A single phenylalanine is the only aromatic residue at this site, set among the aliphatic, polar and charged side chains of an HPt domain-containing protein from an unclassified Arthrobacter. The binder is a 74-residue minibinder.

Target sequence: MPLVDPVVLQDLEDELGQPDLVTNFAKDYVRLWEQRERRLIASLANQDRAAALDAVISLKVSSTMVGALRLAGLAQALESAVRRGDLGGGFFPELISAHGWATVNELRAQYLQHRG

Starting binder: MSKKLEKILEELFKNAKTPSELLRAIAKFLTDGAGSPPSGISDDEIVRIIRRAIRRFLREHRKKRDDDDDDDDD

The two are predicted to dock like this:
């Protein structure tokens, strides 16, 4: 079962009429993933609720835009936990990290490999 | 509420010279963490606002908007 819904990116290409723009947007998502991951993990480790909310909402929105709907769903679950004040969930960072890297690898292999 | 996001997008539009620069700026914005919305805006709404703004920028960059054809043959 795919981590990235290819219909989402195809619809964006059709909507914008410039497939290269969507390719570059997906490339940026892949390129910036590690920075996003580090900021999320650090915010949780520092018990910084405002920074954690900012990072997880950014993750959810960007993941939704590229069709990474499972990662977006995990981000939504983490957002709910952060809003409740639960920043101490140890397995959430590992779960998000593992799915994020898997998502990035899927984007590279399935969408980006043939688009430059 | 959505005026904050629209202001941010307008600032990105002001600084972008090409559609590629705009999309890169949006990707960086979403990564650098200024994406916490005001209360009352859903994440789906944020996504729709961003996509609509990109569409508007692309129309203005490629072709001038034609208001006399706006809603029928328009």
């Amino acid at each position: 079962m795919p981590l990235v819904d290819p219909v989402v990116l195809q619809d964006l290409e059709d909507e914008l009429g410039q497939p290269d723009l969507v390719t570059n947007f997906a490339k940026d998502y892949v390129r910036l993933w590690e920075q996003r991951e580090r900021r999320l993990i650090a915010s949780l480790a520092n018990q910084d609720r405002a920074a954690a909310l900012d990072a997880v909402i950014s993750l959810k929105v960007s993941s939704t835009m590229v069709g990474a709907l499972r990662l977006a769903g995990l981000a939504q679950a983490l957002e709910s936990a952060v809003r409740r004040g639960d920043l101490g969930g140890g397995f959430f960072p590992e779960l998000i990290s593992a799915h994020g890297w898997a998502t990035v690898n899927e984007l590279r292999a399935q969408y980006l490999q043939h688009r430059g | 509420m959505s005026k904050k996001l629209e202001k941010i997008l307008e600032e990105l539009f002001k600084n972008a010279k090409t559609p590629s620069e705009l999309l890169r700026a949006i990707a960086k914005f979403l990564t650098d963490g200024a994406g916490s919305p005001p209360s009352g805006i859903s994440d789906d709404e944020i996504v729709r606002i961003i996509r609509r703004a990109i569409r508007r920028f692309l129309r203005e960059h490629r072709k001038k908007r034609d208001d006399d054809d706006d809603d029928d043959d328009d």

Every structure and binding outcome here comes from computation, with nothing measured. Each variant alters the binder and is compared with the best design so far. That is initially the starting design, which the modelling cannot place on the target with confidence.

## Variant 1

How do L30H in helix 2 and V47L in helix 3 change binding?

Prediction: They erode it. One change makes a leucine more polar and the other enlarges a valine, but with no reliable pose, neither can be singled out.

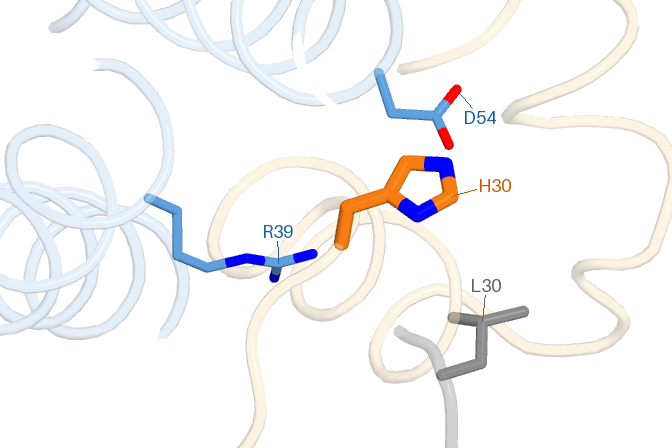
L30H near target R39 and D54, with the old binder laid onto the new pose; close-ups show old side chains in gray, new ones in orange and target residues in blue. Throughout, dashed lines are the polar contacts of just the one model drawn; the text goes by what most predictions agree on, which may be fewer bonds.

## Variant 2

Judge P19L in helix 2 with L58F in helix 3: does binding drop?

Prediction: No, it holds about steady. A pose does emerge, with binder L19 against target F25 and binder F58 against target L16 and L21. These hydrophobic pairings bring no clear gain, and the changes are set aside.

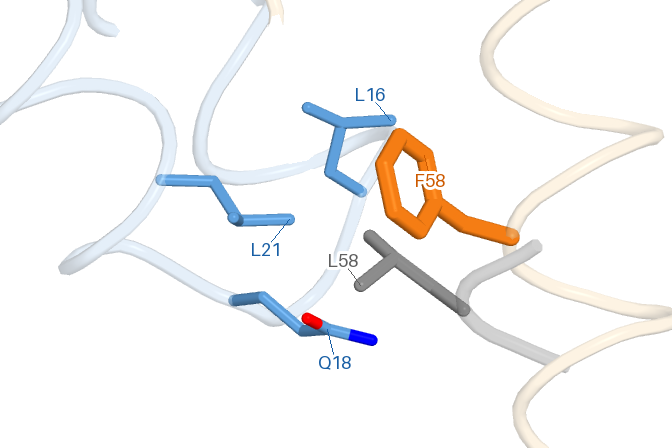
L58F with target L16, Q18 and L21.

## Variant 3

What is P37G, in the loop between helices 2 and 3, likely to do to binding?

Prediction: Likely diminish it. Glycine may loosen a loop that proline restrains, though the placement is too uncertain to confirm this.

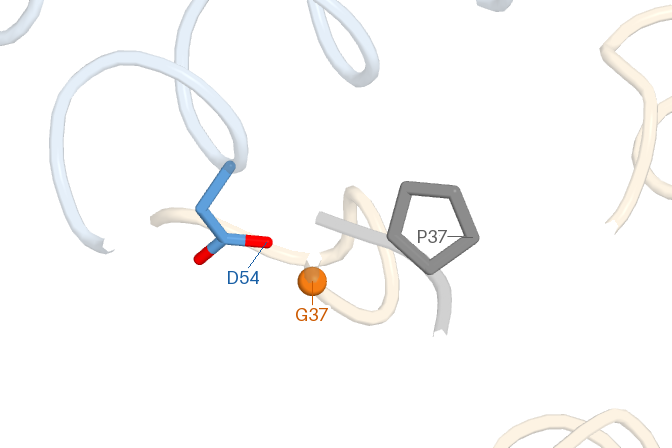
P37G near target D54, with the old binder laid onto the new pose.

## Variant 4

How does affinity respond to L30E with V47L?

Prediction: Affinity falls, and the pose remains unsettled. Both polar replacements for binder L30 have come with V47L, so either position could be responsible.

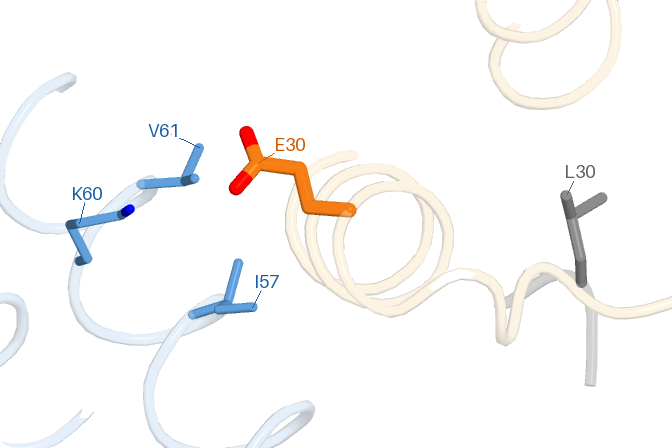
L30E near target I57, K60 and V61, with the old binder laid onto the new pose.

## Variant 5

Does P19L with the loop change S36H hold the target more tightly?

Prediction: Seemingly not; the grip loosens. P19L accompanied a defined pose in variant 2 but does not here, and no dependable contacts explain the difference.

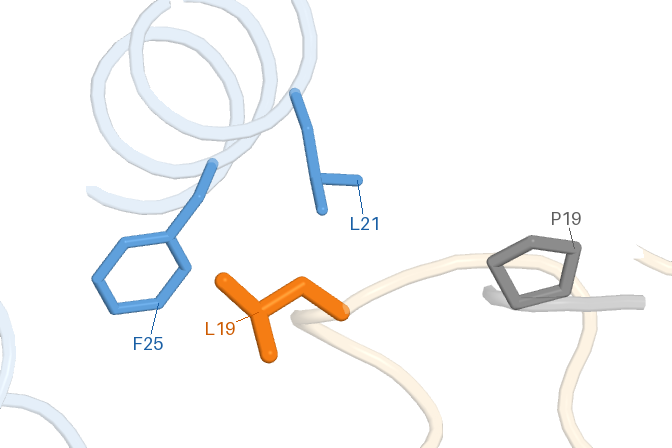
P19L near target L21 and F25, with the old binder superposed on the new pose.

## Variant 6

Say whether I50V, in helix 3, raises binding.

Prediction: It doesn't; it lowers it. Valine is one carbon smaller and may pack less fully, but neither design has a trustworthy pose.

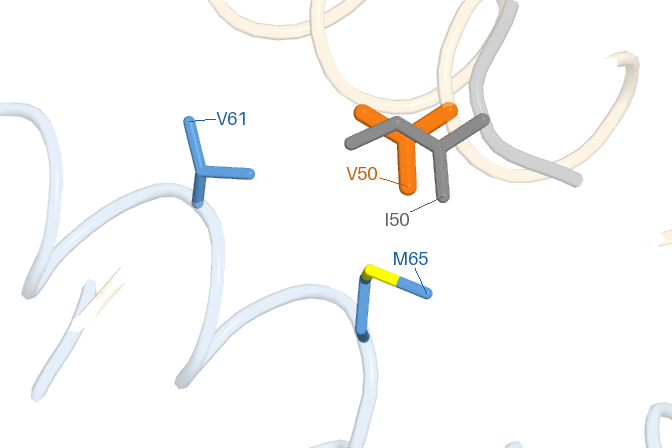
I50V with target V61 and M65.

## Variant 7

Explain briefly how L23G, in helix 2, changes binding.

Prediction: It weakens it. Glycine removes a hydrophobic side chain and tends to destabilize helices. Either could matter, as the binder still has no clear placement.

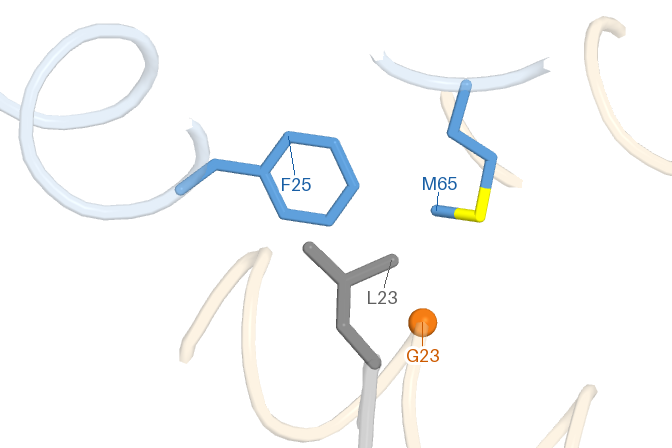
L23G near target F25 and M65, with the old binder superposed on the new pose.

## Variant 8

Judge L23K, V47G and R51K together: does binding drop?

Prediction: Yes, it drops. The binder loses two hydrophobic side chains and swaps one positive residue in helix 3 for another. Without a reliable pose, their effects cannot be separated.

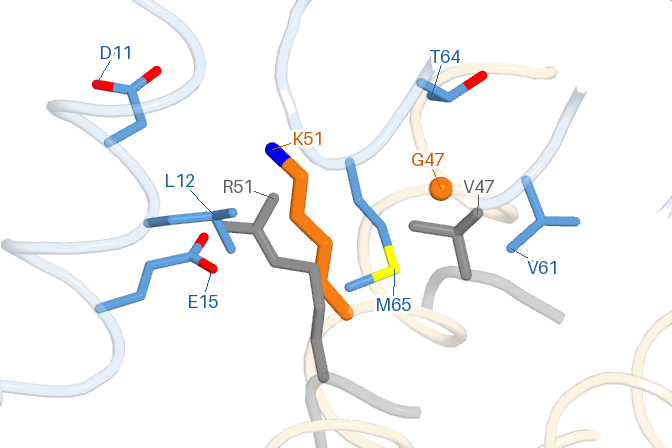
R51K and V47G with target D11, L12, E15, V61, T64 and M65.

## Variant 9

What is the loop change D32E likely to do?

Prediction: Likely reduce binding. The charge stays and the side chain lengthens, but the pose is too uncertain to say why that matters. The starting design remains the best so far.

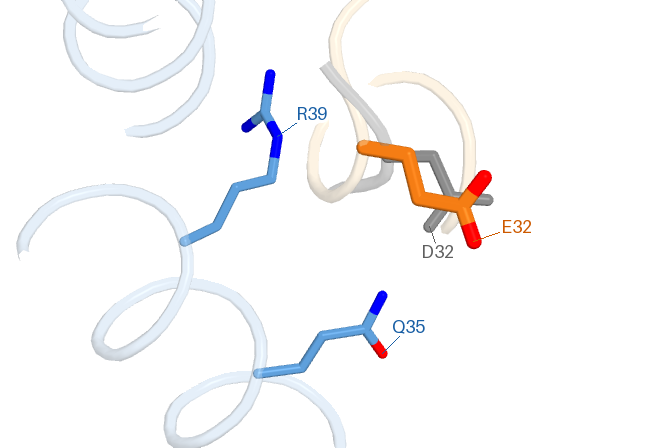
D32E with target Q35 and R39.

## Variant 10

Describe the change in affinity resulting from L23M.

Prediction: Affinity rises. The binder now has a defined pose, with M23 resting against target L21 and F25. Methionine keeps the hydrophobic character that glycine and lysine give up, and its unbranched chain may fit this patch better than leucine. L23M is carried forward.

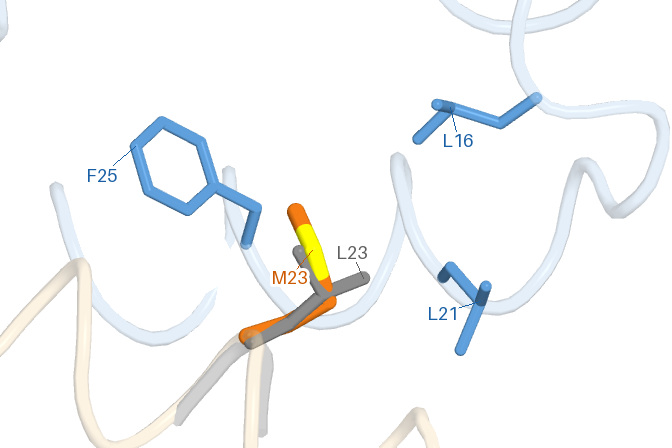
L23M with target L16, L21 and F25.

## Variant 11

Does D43E, in helix 3, give a tighter hold?

Prediction: Seemingly yes. Binder D43 forms a salt bridge with target K60 but also lies near the negative target E79. E43 has neither interaction, and packs against both K60 and V61. Relief from repulsion and the added packing may outweigh the lost bridge. D43E is kept.

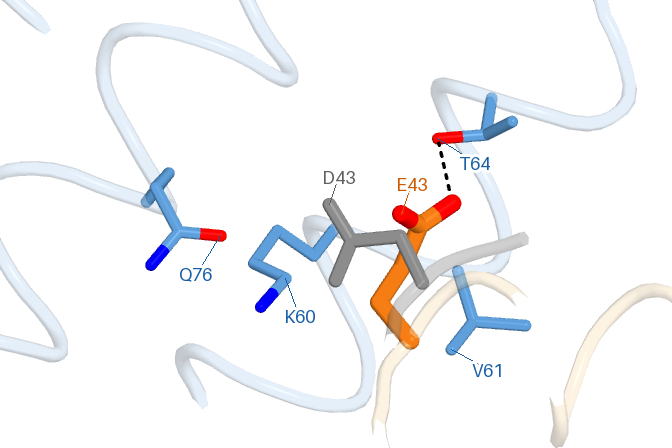
D43E with target K60, V61, T64 and Q76.

## Variant 12

Say whether G33F, E43Y and I54Y together raise binding.

Prediction: They don't; they lower it sharply, and the defined pose is lost. Beforehand, binder G33 in the loop grazes target R39, D54 and S58, while in helix 3 binder E43 meets target K60 and V61, and binder I54 meets target L16. Three new aromatic rings may crowd the interface, though this variant isolates none of them.

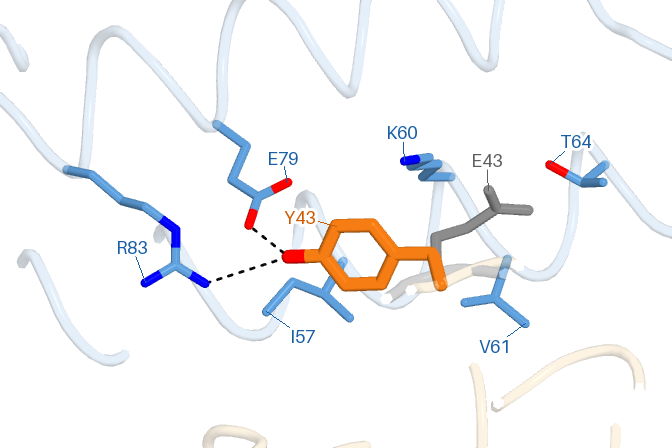
E43Y with target I57, K60, V61, T64, E79 and R83.

## Variant 13

How do N15K, P38M and E43A change binding?

Prediction: They boost it. Binder position 15, in helix 1, makes no lasting target contact either way. In the loop, M38 reaches target I57 and V61, a hydrophobic surface that P38 leaves unused. A43 still touches target K60 but gives up V61, as does binder V47.

Elsewhere, binder R24 now packs against target D28, the backbone of binder S36 hydrogen-bonds to target D54, and binder S39 hydrogen-bonds to target R83. The methionine is a plausible contributor, but the credit belongs to the group. All three changes are carried forward.

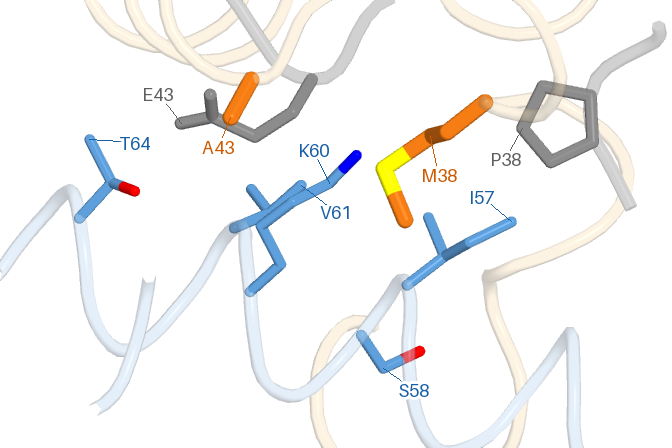
E43A and P38M with target I57, S58, K60, V61 and T64.

## Variant 14

Judge the D32N variant: does binding drop?

Prediction: No, it stays about level. Both aspartate and asparagine hydrogen-bond to target Q35, suggesting that this contact needs no charge. The binder keeps D32.

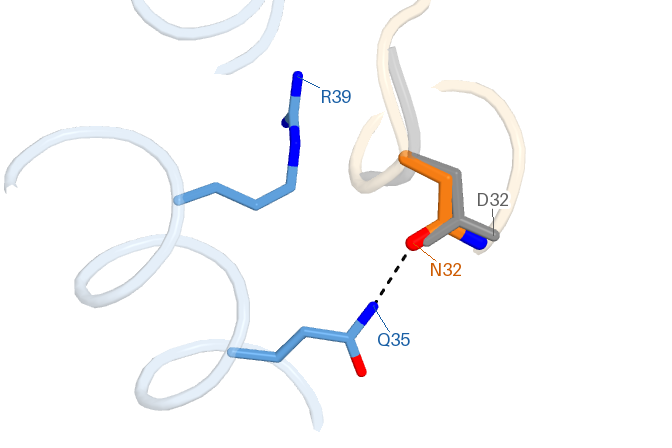
D32N with target Q35 and R39.

## Variant 15

What are K28E in helix 2 and S36K in the loop likely to do to binding?

Prediction: Likely enhance it. Binder K28 only brushes target L32, whereas E28 forms a salt bridge with target R31. K36 loses the backbone hydrogen bond to target D54 and hardly touches it, while binder D32 gains packing and a salt bridge with target R39. Pairing acids with these arginines may explain the gain, though neither change is tested alone. Both are kept.

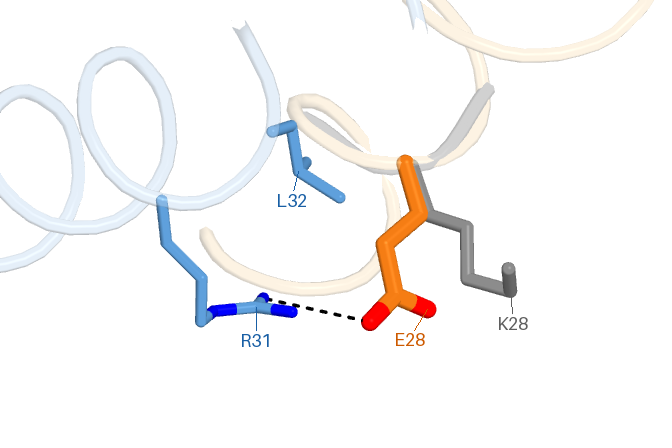
K28E with target R31 and L32.

## Variant 16

Describe how affinity responds to the loop changes A34G and S39E.

Prediction: Affinity holds about steady. Binder E39 replaces a hydrogen bond to target R83 with a salt bridge, and packs against R83 and I57. Binder position 34, already skimming target S58, now skims D54 too, and the backbone of binder G35 hydrogen-bonds to target S58. The costs of desolvating a charge and loosening the loop may offset these additions. Neither change is kept.

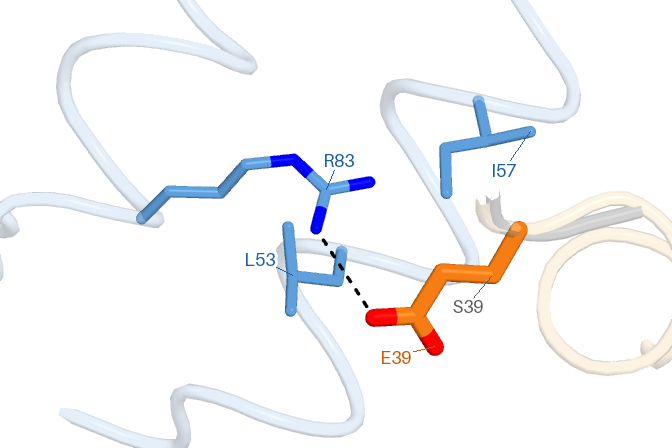
S39E with target L53, I57 and R83.

## Variant 17

Does R52K, in helix 3, tighten the hold?

Prediction: Seemingly not; the grip stays similar. Neither side chain makes a steady target contact, and the charge is preserved. The binder keeps R52.

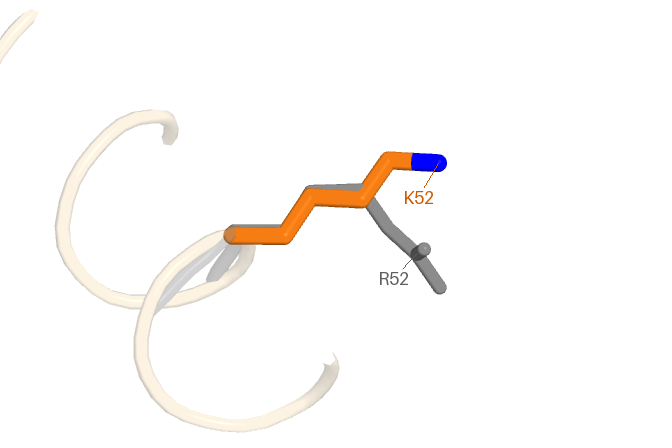
R52K, with no target residue close enough to be drawn.

## Variant 18

Say whether I54Y alone raises binding.

Prediction: It doesn't; it lowers it greatly. Binder I54 packs against target L16, whereas Y54 makes only glancing contact with L16, F25 and M65. Helix 2 and the loop suffer too: binder R24 loses its salt bridge to target D28, L30 its backbone hydrogen bond to target R36, and D32 its packing against target R39.

The larger ring with its polar hydroxyl probably fits this hydrophobic patch poorly and shifts the binder. It may also have contributed to the drop in variant 12. The binder keeps I54.

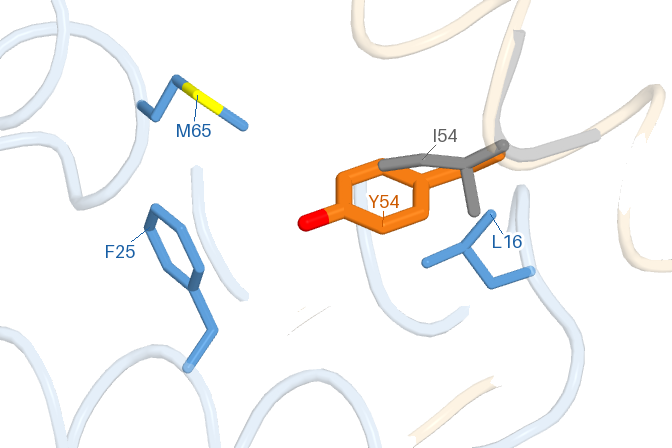
I54Y with target L16, F25 and M65.

## The resulting design

The best design overall is variant 15, which differs from the start by N15K, L23M, K28E, S36K, P38M and D43A. It is predicted to bind far better than the start, with a confidently modelled interface.

Final binder: MSKKLEKILEELFKKAKTPSELMRAIAEFLTDGAGKPMSGISADEIVRIIRRAIRRFLREHRKKRDDDDDDDDD

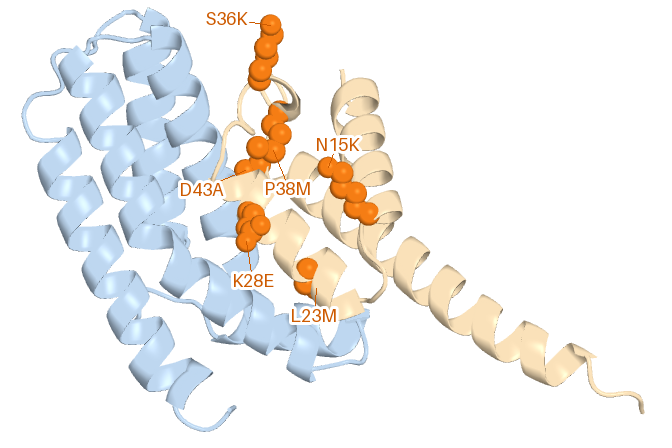
The whole final complex, with the target in pale blue, the binder in pale orange and side chains that differ from the start as orange spheres.

## What this target wants

The predictions favor flexible or aliphatic hydrophobic side chains over the target's nonpolar surface. Binder M23, whose benefit is isolated by a single change, covers target L21 and F25, flanked by P19 and A27. Binder I54 and L58 cover target L16, while M38, I46, V47 and I50 spread across target I57, V61, T64 and M65.

Around this core, the modelled interface pairs opposite charges. Binder E28 and D32 meet target R31 and R39, binder R24 meets target D28, and binder R51 and R55 meet target E15. Hydrogen bonds link binder T31 and the L30 backbone to target R36, the binder G35 backbone to target D54, and binder S39 to target R83. Most of these contacts are not tested individually, and an extra salt bridge does not always bring a predicted gain.

The predictions argue most strongly against tyrosine at binder position 54. They also disfavor aspartate at 43, where it lies near target E79, and, on the weaker evidence of uncertain poses, glycine at 23 or 37, valine at 50 and glutamate at 32.